The starting design is a nanobody modelled against an NFACT RNA-binding domain-containing protein from a viral metagenome. Residues are numbered sequentially along each chain shown, with no antibody numbering scheme.

Target: MKIVTRDFDSIDTIIEYKVGTNAQENHNIIDAADPEDIWFHISGCSSCHVICKIPENINDKKILQKIAKQGAVICKANSKYKSYKNVQIDYTKIKNVTKLQTPGSVTVTNLKSVFI

Starting binder: DVQLVESGGGLVNPGGSLRLSCAASGRTSSIRAMGWFRQAPGKEREFVVAITSGGLIEDAVSLEGRFTISRDNAKNTVYLQINSLRPEDTAVYYCASIDSNLYVSEYSPSDVDYWGQGTLVTVSS

In silico complex, binder last:
């Protein structure tokens, strides 16, 4: 498991992003996550899974979008596509993620996307 | 209910080339990625290459770039160009598709939503 932090000066908060480094670890970080944590993955490709916890006191939509955009940047940066432009990163809450039997495989609902 | 039909397999000499085709039909709008797996005699089915609907390409590192995927969106068809063929490339090649709701850490046969029937590639020694 790799841990990446981002400092959000506008809210004086550091957000921790967990990056799975293999298929089993990608499932393990999902198991350890809370239902309201945010999950990230590259659309259509095999990819690491990235999870961050949103502090309970943060509910401003613009701030949540910035946190999500950084999670997508981290997901892309840890992939084979880090130098590509306009890559679609999908994200949703952990409560919308269902693990499959194959390690590191999931199905999701209610996803959102950013392009980076 | 996606149907995948492969073609283009056959017997080739070492160093030769083949181009495989896979035409998709049915609910093709639900396909997020299409690609190829292969199964050599006595071995498990293994990932070769895939292309996403957004144009991102993923290939297996062990194949050293000898396998090139391309897509004809108008025909809902992907192609696999196999160059510099070796005897160890002898296998049944399967077209595969991944549904829009599936997310994986690594492609494996158990993650594939739809398979073609397979096309045999034989590289003579």
């Amino acid at each position: 498991m790799k841990i990446v932090t981002r400092d959000f000066d506008s809210i004086d908060t550091i957000i921790e992003y967990k990056v799975g480094t293999n298929a089993q670890e990608n499932h393990n970080i999902i198991d350890a996550a809370d239902p309201e944590d945010i999950w990230f993955h590259i659309s259509g490709c095999s990819s690491c899974h990235v999870i961050c916890k949103i502090p309970e006191n943060i509910n401003d939509k613009k701030i949540l979008q910035k946190i999500a955009k950084q999670g997508a940047v981290i997901c892309k940066a840890n992939s084979k596509y880090k130098s590509y432009k306009n890559v679609q990163i999908d994200y949703t809450k952990i409560k919308n993620v269902t693990k499959l039997q194959t390690p590191g495989s999931v199905t999701v609902t209610n996803l959102k996307s950013v392009f980076i | 209910d996606v149907q995948l039909v492969e073609s283009g397999g056959g017997l080739v000499n070492p160093g030769g080339s083949l181009r495989l085709s896979c035409a998709a039909s049915g609910r093709t709008s639900s396909i997020r990625a299409m690609g190829w797996f292969r199964q050599a005699p006595g071995k498990e089915r293994e990932f070769v290459v895939a292309i996403t609907s957004g144009g991102l390409i993923e290939d297996a590192v062990s194949l050293e770039g000898r396998f090139t995927i391309s897509r004809d969106n108008a025909k809902n068809t992907v192609y696999l160009q196999i160059n510099s063929l070796r005897p160890e490339d002898t296998a049944v090649y399967y077209c595969a598709s991944i549904d829009s709701n599936l997310y994986v850490s690594e492609y494996s046969p158990s993650d594939v939503d739809y398979w073609g029937q397979g096309t045999l590639v034989t590289v003579s020694s």

The binder sits mainly on CDR3 and CDR2. In CDR3, Y103, V104 and S105 make backbone hydrogen bonds to target V106, S47 and G104, respectively. In CDR2, L56 rests against target C45, Y81, Y84 and V87, while E58 pairs with target K80. CDR1 adds R32, beside target S43 and G44. All structures and binding outcomes here are computed rather than measured. Each trial is compared with the best design so far, called the reference.

## Trial 1: Y103I

Binder Y103 in CDR3 lies against target W39, H41, D90 and V108, and hydrogen-bonds to D90. With Y103I engineered in, the target is predicted to find the binder a far looser partner.

The variant cannot be placed reliably, so there are no new contacts to read. A short, branched isoleucine probably lacks both the reach to cover this patch and a polar end for the aspartate. Y103 stays.

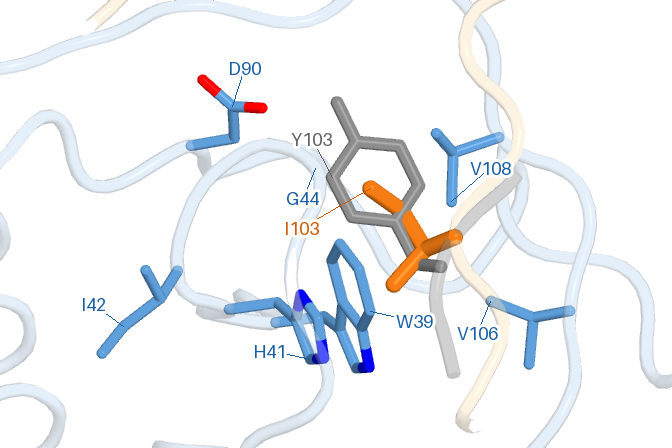
Y103I beside target W39, H41 and D90, with the old side chain gray, the new one orange and target residues blue. The close-ups each come from a single predicted structure, whose polar contacts are dashed; a bond that most other predictions lack is treated as absent in the text.

## Trial 2: E58D + V104F

E58 in CDR2 forms a salt bridge with target K80 and hydrogen-bonds to target S46, which V104 in CDR3 also touches. The change is E58D + V104F, and the predicted outcome for binding is an improvement.

D58 keeps the salt bridge and the bond to the serine's side chain. F104 retains its backbone bonds and spreads onto target C45 and S105, although a few contacts elsewhere are lost. The ring may fill space that valine leaves open, but neither mutation can be credited alone. Both enter the reference.

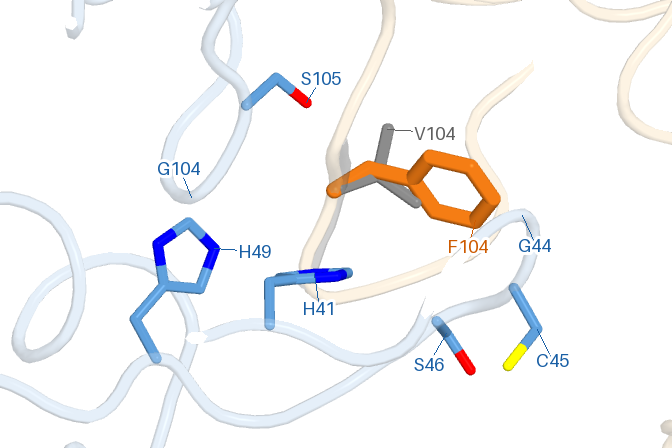
V104F among target H41, C45, S46 and S105.

## Trial 3: E106D

E106 in CDR3 only grazes target A23 and S46. When you put E106D into the binder, predicted affinity roughly holds.

D106 is just as peripheral, and a backbone bond between binder N101 and target V108 returns without evident benefit. Shortening an acid that contributes so little contact seems to matter little. The reference keeps E106.

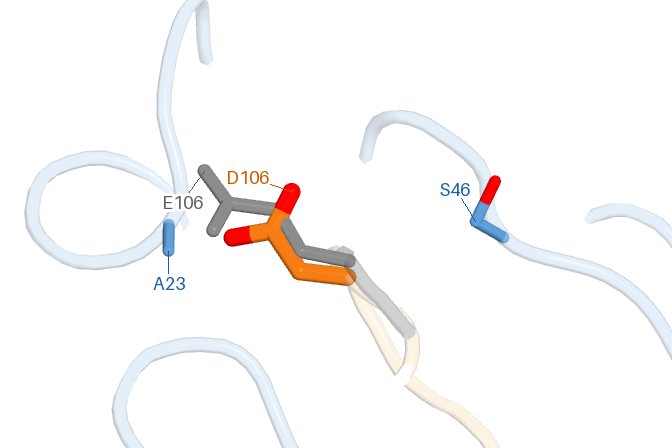
E106D near target A23 and S46.

## Trial 4: S105N

Binder S105 in CDR3 nestles against target A23 and G104, hydrogen-bonding to target N26, H49 and the G104 backbone. If S105N is introduced, the target is expected to find a looser partner.

Asparagine keeps the bond to target N26 and the backbone pairing, but loses the side-chain bonds to target H49 and G104. A small hydroxyl likely fits this polar niche in a way the longer amide cannot. Serine stays.

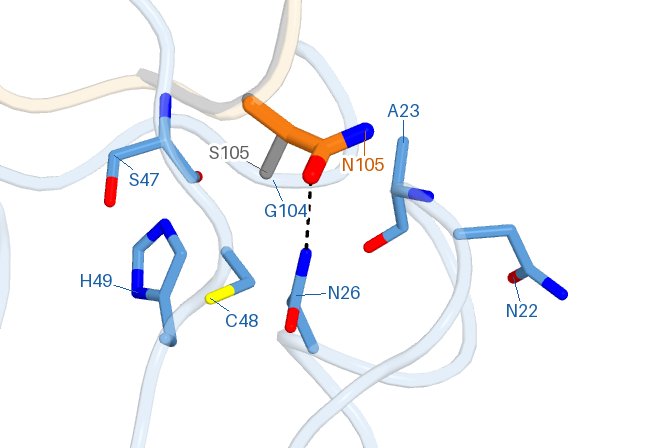
S105N with target A23, N26, H49 and G104.

## Trial 5: D58M

D58 in CDR2 engages target K80 through its charge and target S46 through a hydrogen bond. Changing it by D58M brings a large decline in computed binding.

Methionine touches only target C45, and binder Y107 comes off target S46. The likely cost is removing a carboxylate from beside a lysine and a hydroxyl, neither of which a hydrophobic chain can satisfy. D58 is retained.

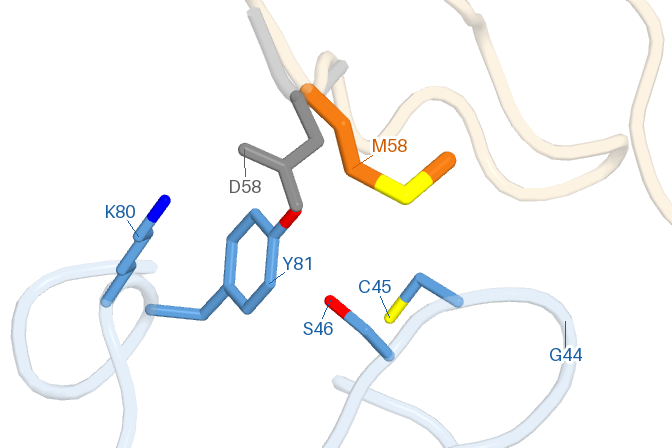
D58M near target C45, S46 and K80.

## Trial 6: Y103D + F104L

In CDR3, Y103 covers the target patch around W39, H41 and D90, while F104 lies on target C45, S46 and S105. When you put in Y103D + F104L, predicted affinity falls sharply.

No dependable bound arrangement emerges. Aspartate would bring a negative charge toward target D90, and both aromatic surfaces disappear at once. Either could hurt, and this trial cannot divide the blame. Neither mutation is kept.

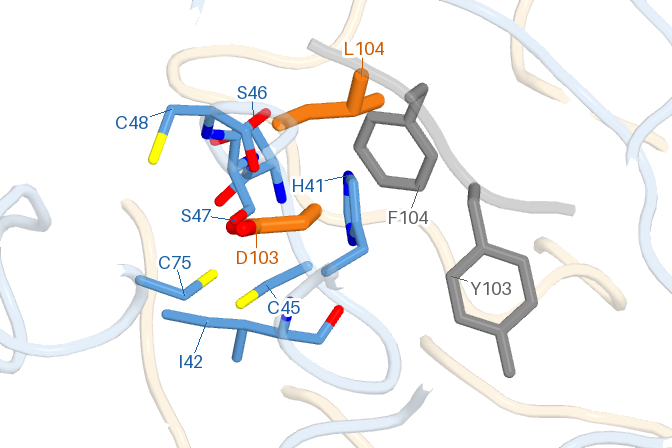
Y103D + F104L laid onto the earlier design's pose, near target H41, C45, S46 and S47.

## Trial 7: L56Q

L56 in CDR2 occupies a hydrophobic patch made of target Y81, Y84 and V87. Engineering in L56Q gives the target a much looser predicted partner.

Glutamine merely brushes the tyrosines and no longer reaches the valine. Its polar amide is presumably a poor substitute for leucine's compact, greasy end on this surface. The reference keeps L56.

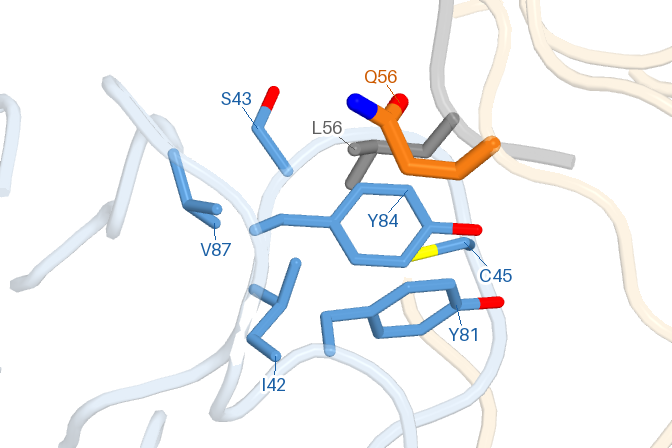
L56Q facing target Y81, Y84 and V87.

## Trial 8: L102V

L102 in CDR3 makes only glancing contact with target L100, S105 and V106. The binder receives L102V, and modelled binding improves.

Although smaller, V102 now sits properly against target L100. Valine favors extended backbones, so it may also steady the stretch of CDR3 that pairs with the target's strand. L102V is carried forward.

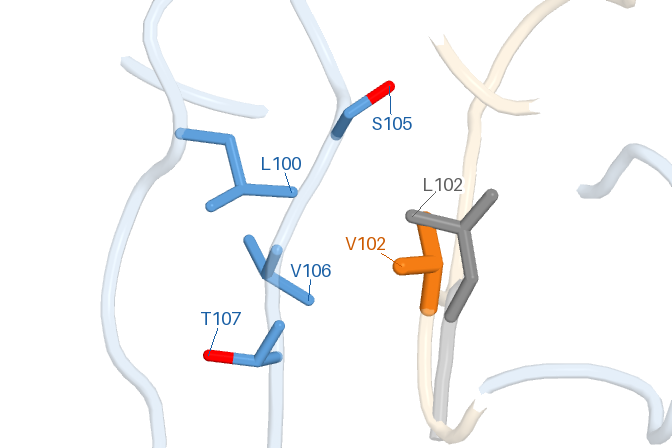
L102V alongside target L100, S105 and V106.

## Trial 9: I57W

I57 in CDR2 touches the target through a backbone hydrogen bond to Y81. When you put I57W into the binder, predicted affinity rises.

W57 makes the same bond, and over in CDR3, Y107 gains one to the backbone of target S46. The indole itself shows no new packing, so the local contacts do not explain the gain. I57W joins the reference.

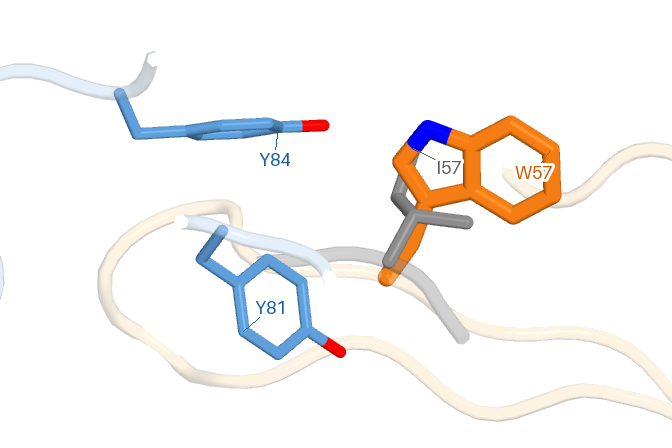
I57W near target Y81 and Y84.

## Trial 10: F104Y

F104 in CDR3 rests its ring on target C45, S46 and S105, with backbone bonds to target H41 and S47. If F104Y is engineered in, the target is predicted to find a far looser partner.

Tyrosine keeps those bonds and adds one to the backbone of target G44, but loses contact with target S105. Accommodating the hydroxyl may shift the ring or cost too much in shed water. An extra hydrogen bond need not be a net gain, and F104 stays.

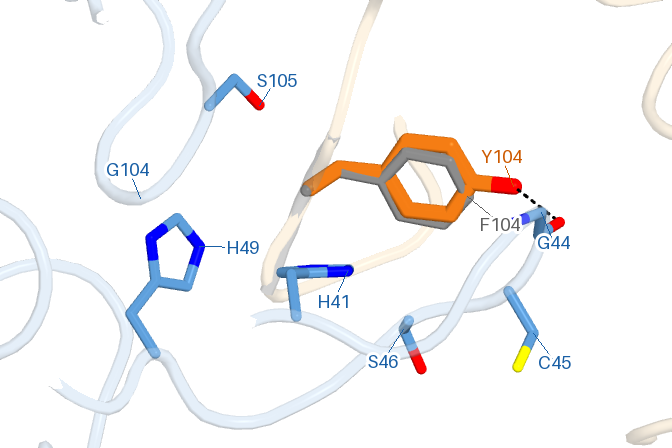
F104Y among target G44, C45, S46 and S105.

## Trial 11: R32L + S110Q

R32 in CDR1 leans on target G44, and S110 in CDR3 hydrogen-bonds to target T102. The change is R32L + S110Q, and the computed outcome for binding is a decline.

Both replacements hardly reach their old partners. Binder T52 also loses target C45, and binder N101 loses its backbone bond to target V108. The rim of the interface appears to loosen, though either mutation could be responsible. Both are dropped.

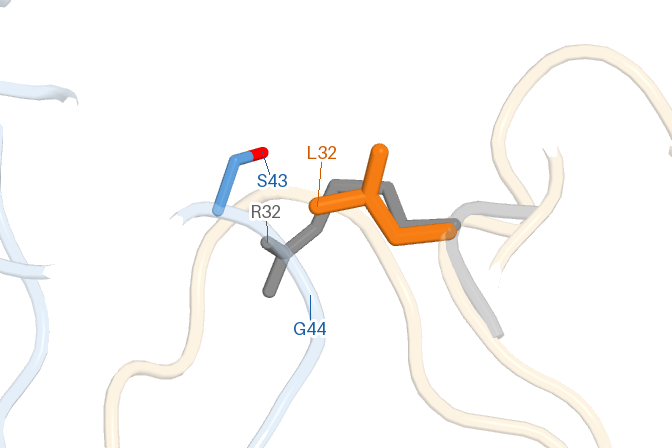
R32L beside target S43 and G44.

## Trial 12: D58Q + D111Q

D58 in CDR2 holds the salt bridge to target K80, while D111 in CDR3 hydrogen-bonds to target S105. When you introduce D58Q + D111Q, affinity is predicted to fall.

Q58 still touches target K80 and bonds to target S46, and Q111 keeps its hydrogen bond. The salt bridge is gone, as are bonds from binder N101 and Y107 to the target backbone. Losing the charge at 58 would fit with D58M, but D111Q may contribute too. The reference is unchanged.

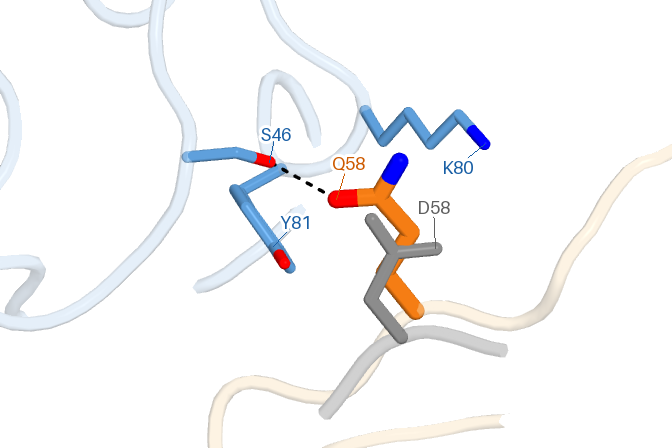
D58Q near target S46, K80 and Y81.

## Trial 13: L56F

L56 in CDR2 still sits against target Y81, Y84 and V87. With L56F built in, the binder is expected to be a much looser partner for the target.

Phenylalanine touches the same residues, but neighboring binder W57 loses its backbone bond to target Y81, and binder N101 its bond to target V108. The larger ring may push the loop out of position. Together with L56Q, this suggests that size and shape matter here as well as hydrophobicity. L56 remains.

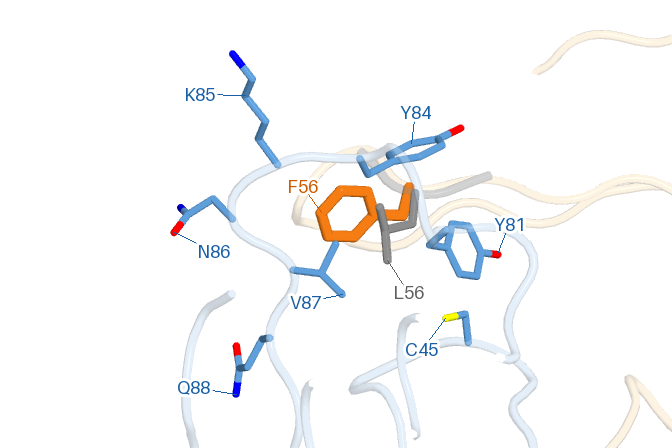
L56F against target Y81, Y84 and V87.

## Trial 14: Y103R

Y103 in CDR3 now contacts target W39, H41, V108 and L111, besides hydrogen-bonding to target D90. The binder is changed by Y103R, and predicted binding is about the same.

Arginine lies along target W39, H41 and V108, preserves the backbone pairing, and forms a salt bridge with target D90. Its long chain and flat, hydrogen-donating tip plausibly do tyrosine's job, which isoleucine and aspartate are not equipped for. With no clear gain, the reference keeps Y103.

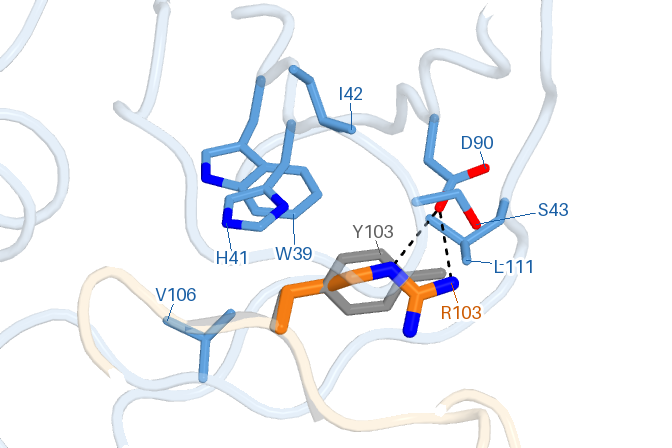
Y103R with target W39, H41 and D90.

## Trial 15: F104I

F104 in CDR3 spans target C45, S46 and S105. When you put F104I into the binder, modelled affinity falls.

Isoleucine keeps the backbone bonds but lies only against target S46, much like the original valine. This supports the idea that the phenyl ring's broader coverage helps, provided it carries no hydroxyl. F104 is kept.

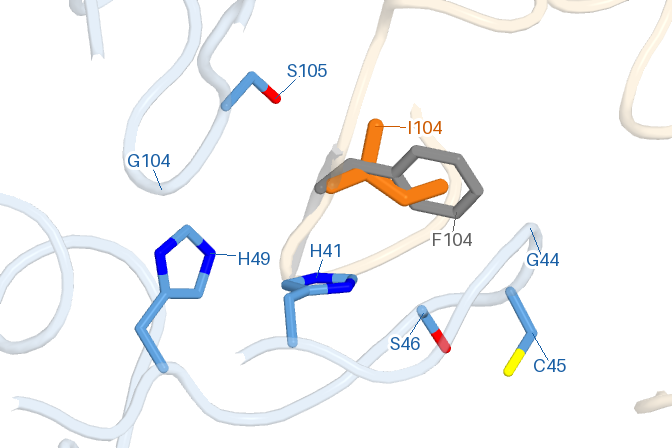
F104I near target C45, S46 and S105.

## Trial 16: T52S

T52 in CDR2 touches the target loop at G44 and C45. If T52S is engineered in, the target is predicted to find a tighter partner.

Serine touches only target G44. Elsewhere, binder R32 gains a salt bridge to target D90, while binder Y103 gives up target L111. Removing a methyl group may let the neighboring loops settle differently, making the benefit indirect. T52S goes into the reference.

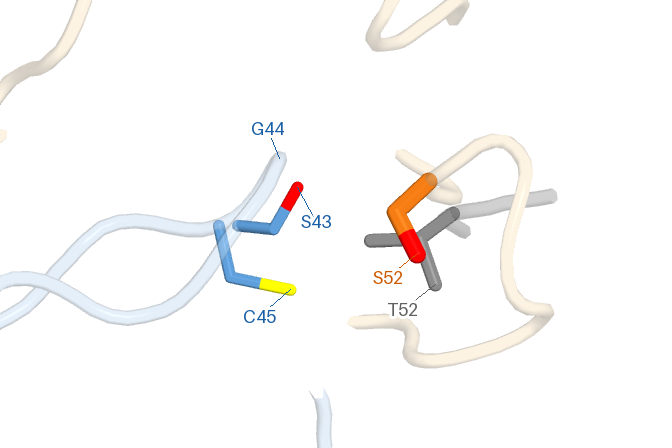
T52S beside target S43, G44 and C45.

## Trial 17: Y107F

Y107 in CDR3 covers target C45 and S46 and hydrogen-bonds to the latter's backbone. The change is Y107F, and the predicted outcome for binding is a decline.

The ring keeps its contacts, but the hydrogen bond disappears. Binder E106 also leaves target A23, while binder S110 gains a bond to target T102. The hydroxyl probably earns its place here, unlike at binder position 104. Y107 stays.

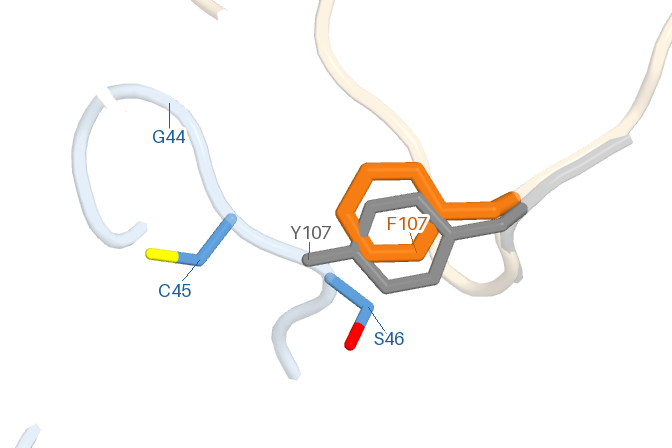
Y107F over target G44, C45 and S46.

## Trial 18: Y107F + D111V

In CDR3, Y107 bonds to the backbone of target S46, and D111 bonds to target T102 and S105. When you put in Y107F + D111V, predicted affinity falls.

F107 touches only target S46, and V111 loses the aspartate's hydrogen bonds, just skimming target S105. Lost polar contacts are a plausible cause, but Y107F alone already does worse, so any separate cost of D111V is uncertain. Neither is adopted.

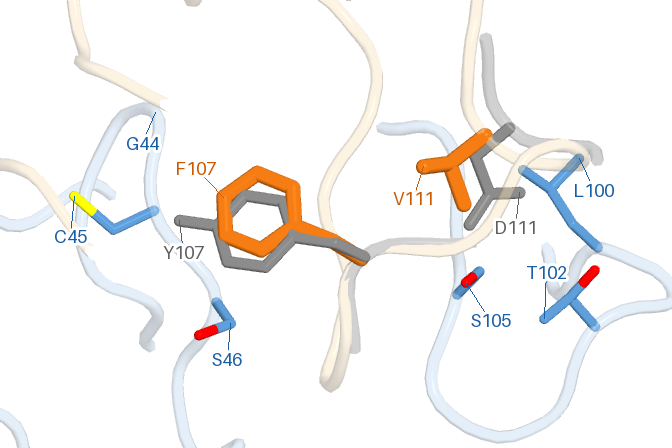
Y107F + D111V with target C45, S46, T102 and S105.

## The final design and what the target wants

The best design is the reference from trial 16, carrying T52S + I57W + E58D + L102V + V104F. It is predicted to bind far better than the start, with a confidently modelled interface.

Final binder: DVQLVESGGGLVNPGGSLRLSCAASGRTSSIRAMGWFRQAPGKEREFVVAISSGGLWDDAVSLEGRFTISRDNAKNTVYLQINSLRPEDTAVYYCASIDSNVYFSEYSPSDVDYWGQGTLVTVSS

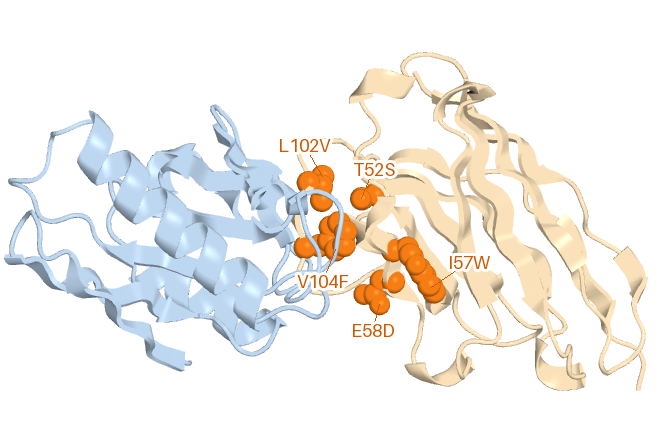
The final complex, with the target pale blue, the binder pale orange and side chains that differ from the start as orange spheres.

The predictions favor a CDR3 that pairs its backbone with the target through binder positions 103 to 105. Position 103 wants a long side chain that covers target W39 and H41 and offers a donor to target D90, either tyrosine or arginine. Position 104 does best with phenylalanine, and 105 with a small serine. Around this core, valine is favored at 102 and tyrosine at 107, while 106 accepts either acid.

In CDR2, the predictions favor leucine at 56 for the hydrophobic patch and an acid at 58 for target K80. Serine at 52 and tryptophan at 57 also help, for less obvious reasons. Keeping binder R32, S110 and D111 is sensible, though they are changed only in paired mutations.

The substitutions to avoid, on these predictions, are short or acidic residues at 103, tyrosine or a smaller aliphatic at 104, an amide at 105, a polar or bulky aromatic residue at 56, and anything that removes the charge at 58 or the hydroxyl at 107.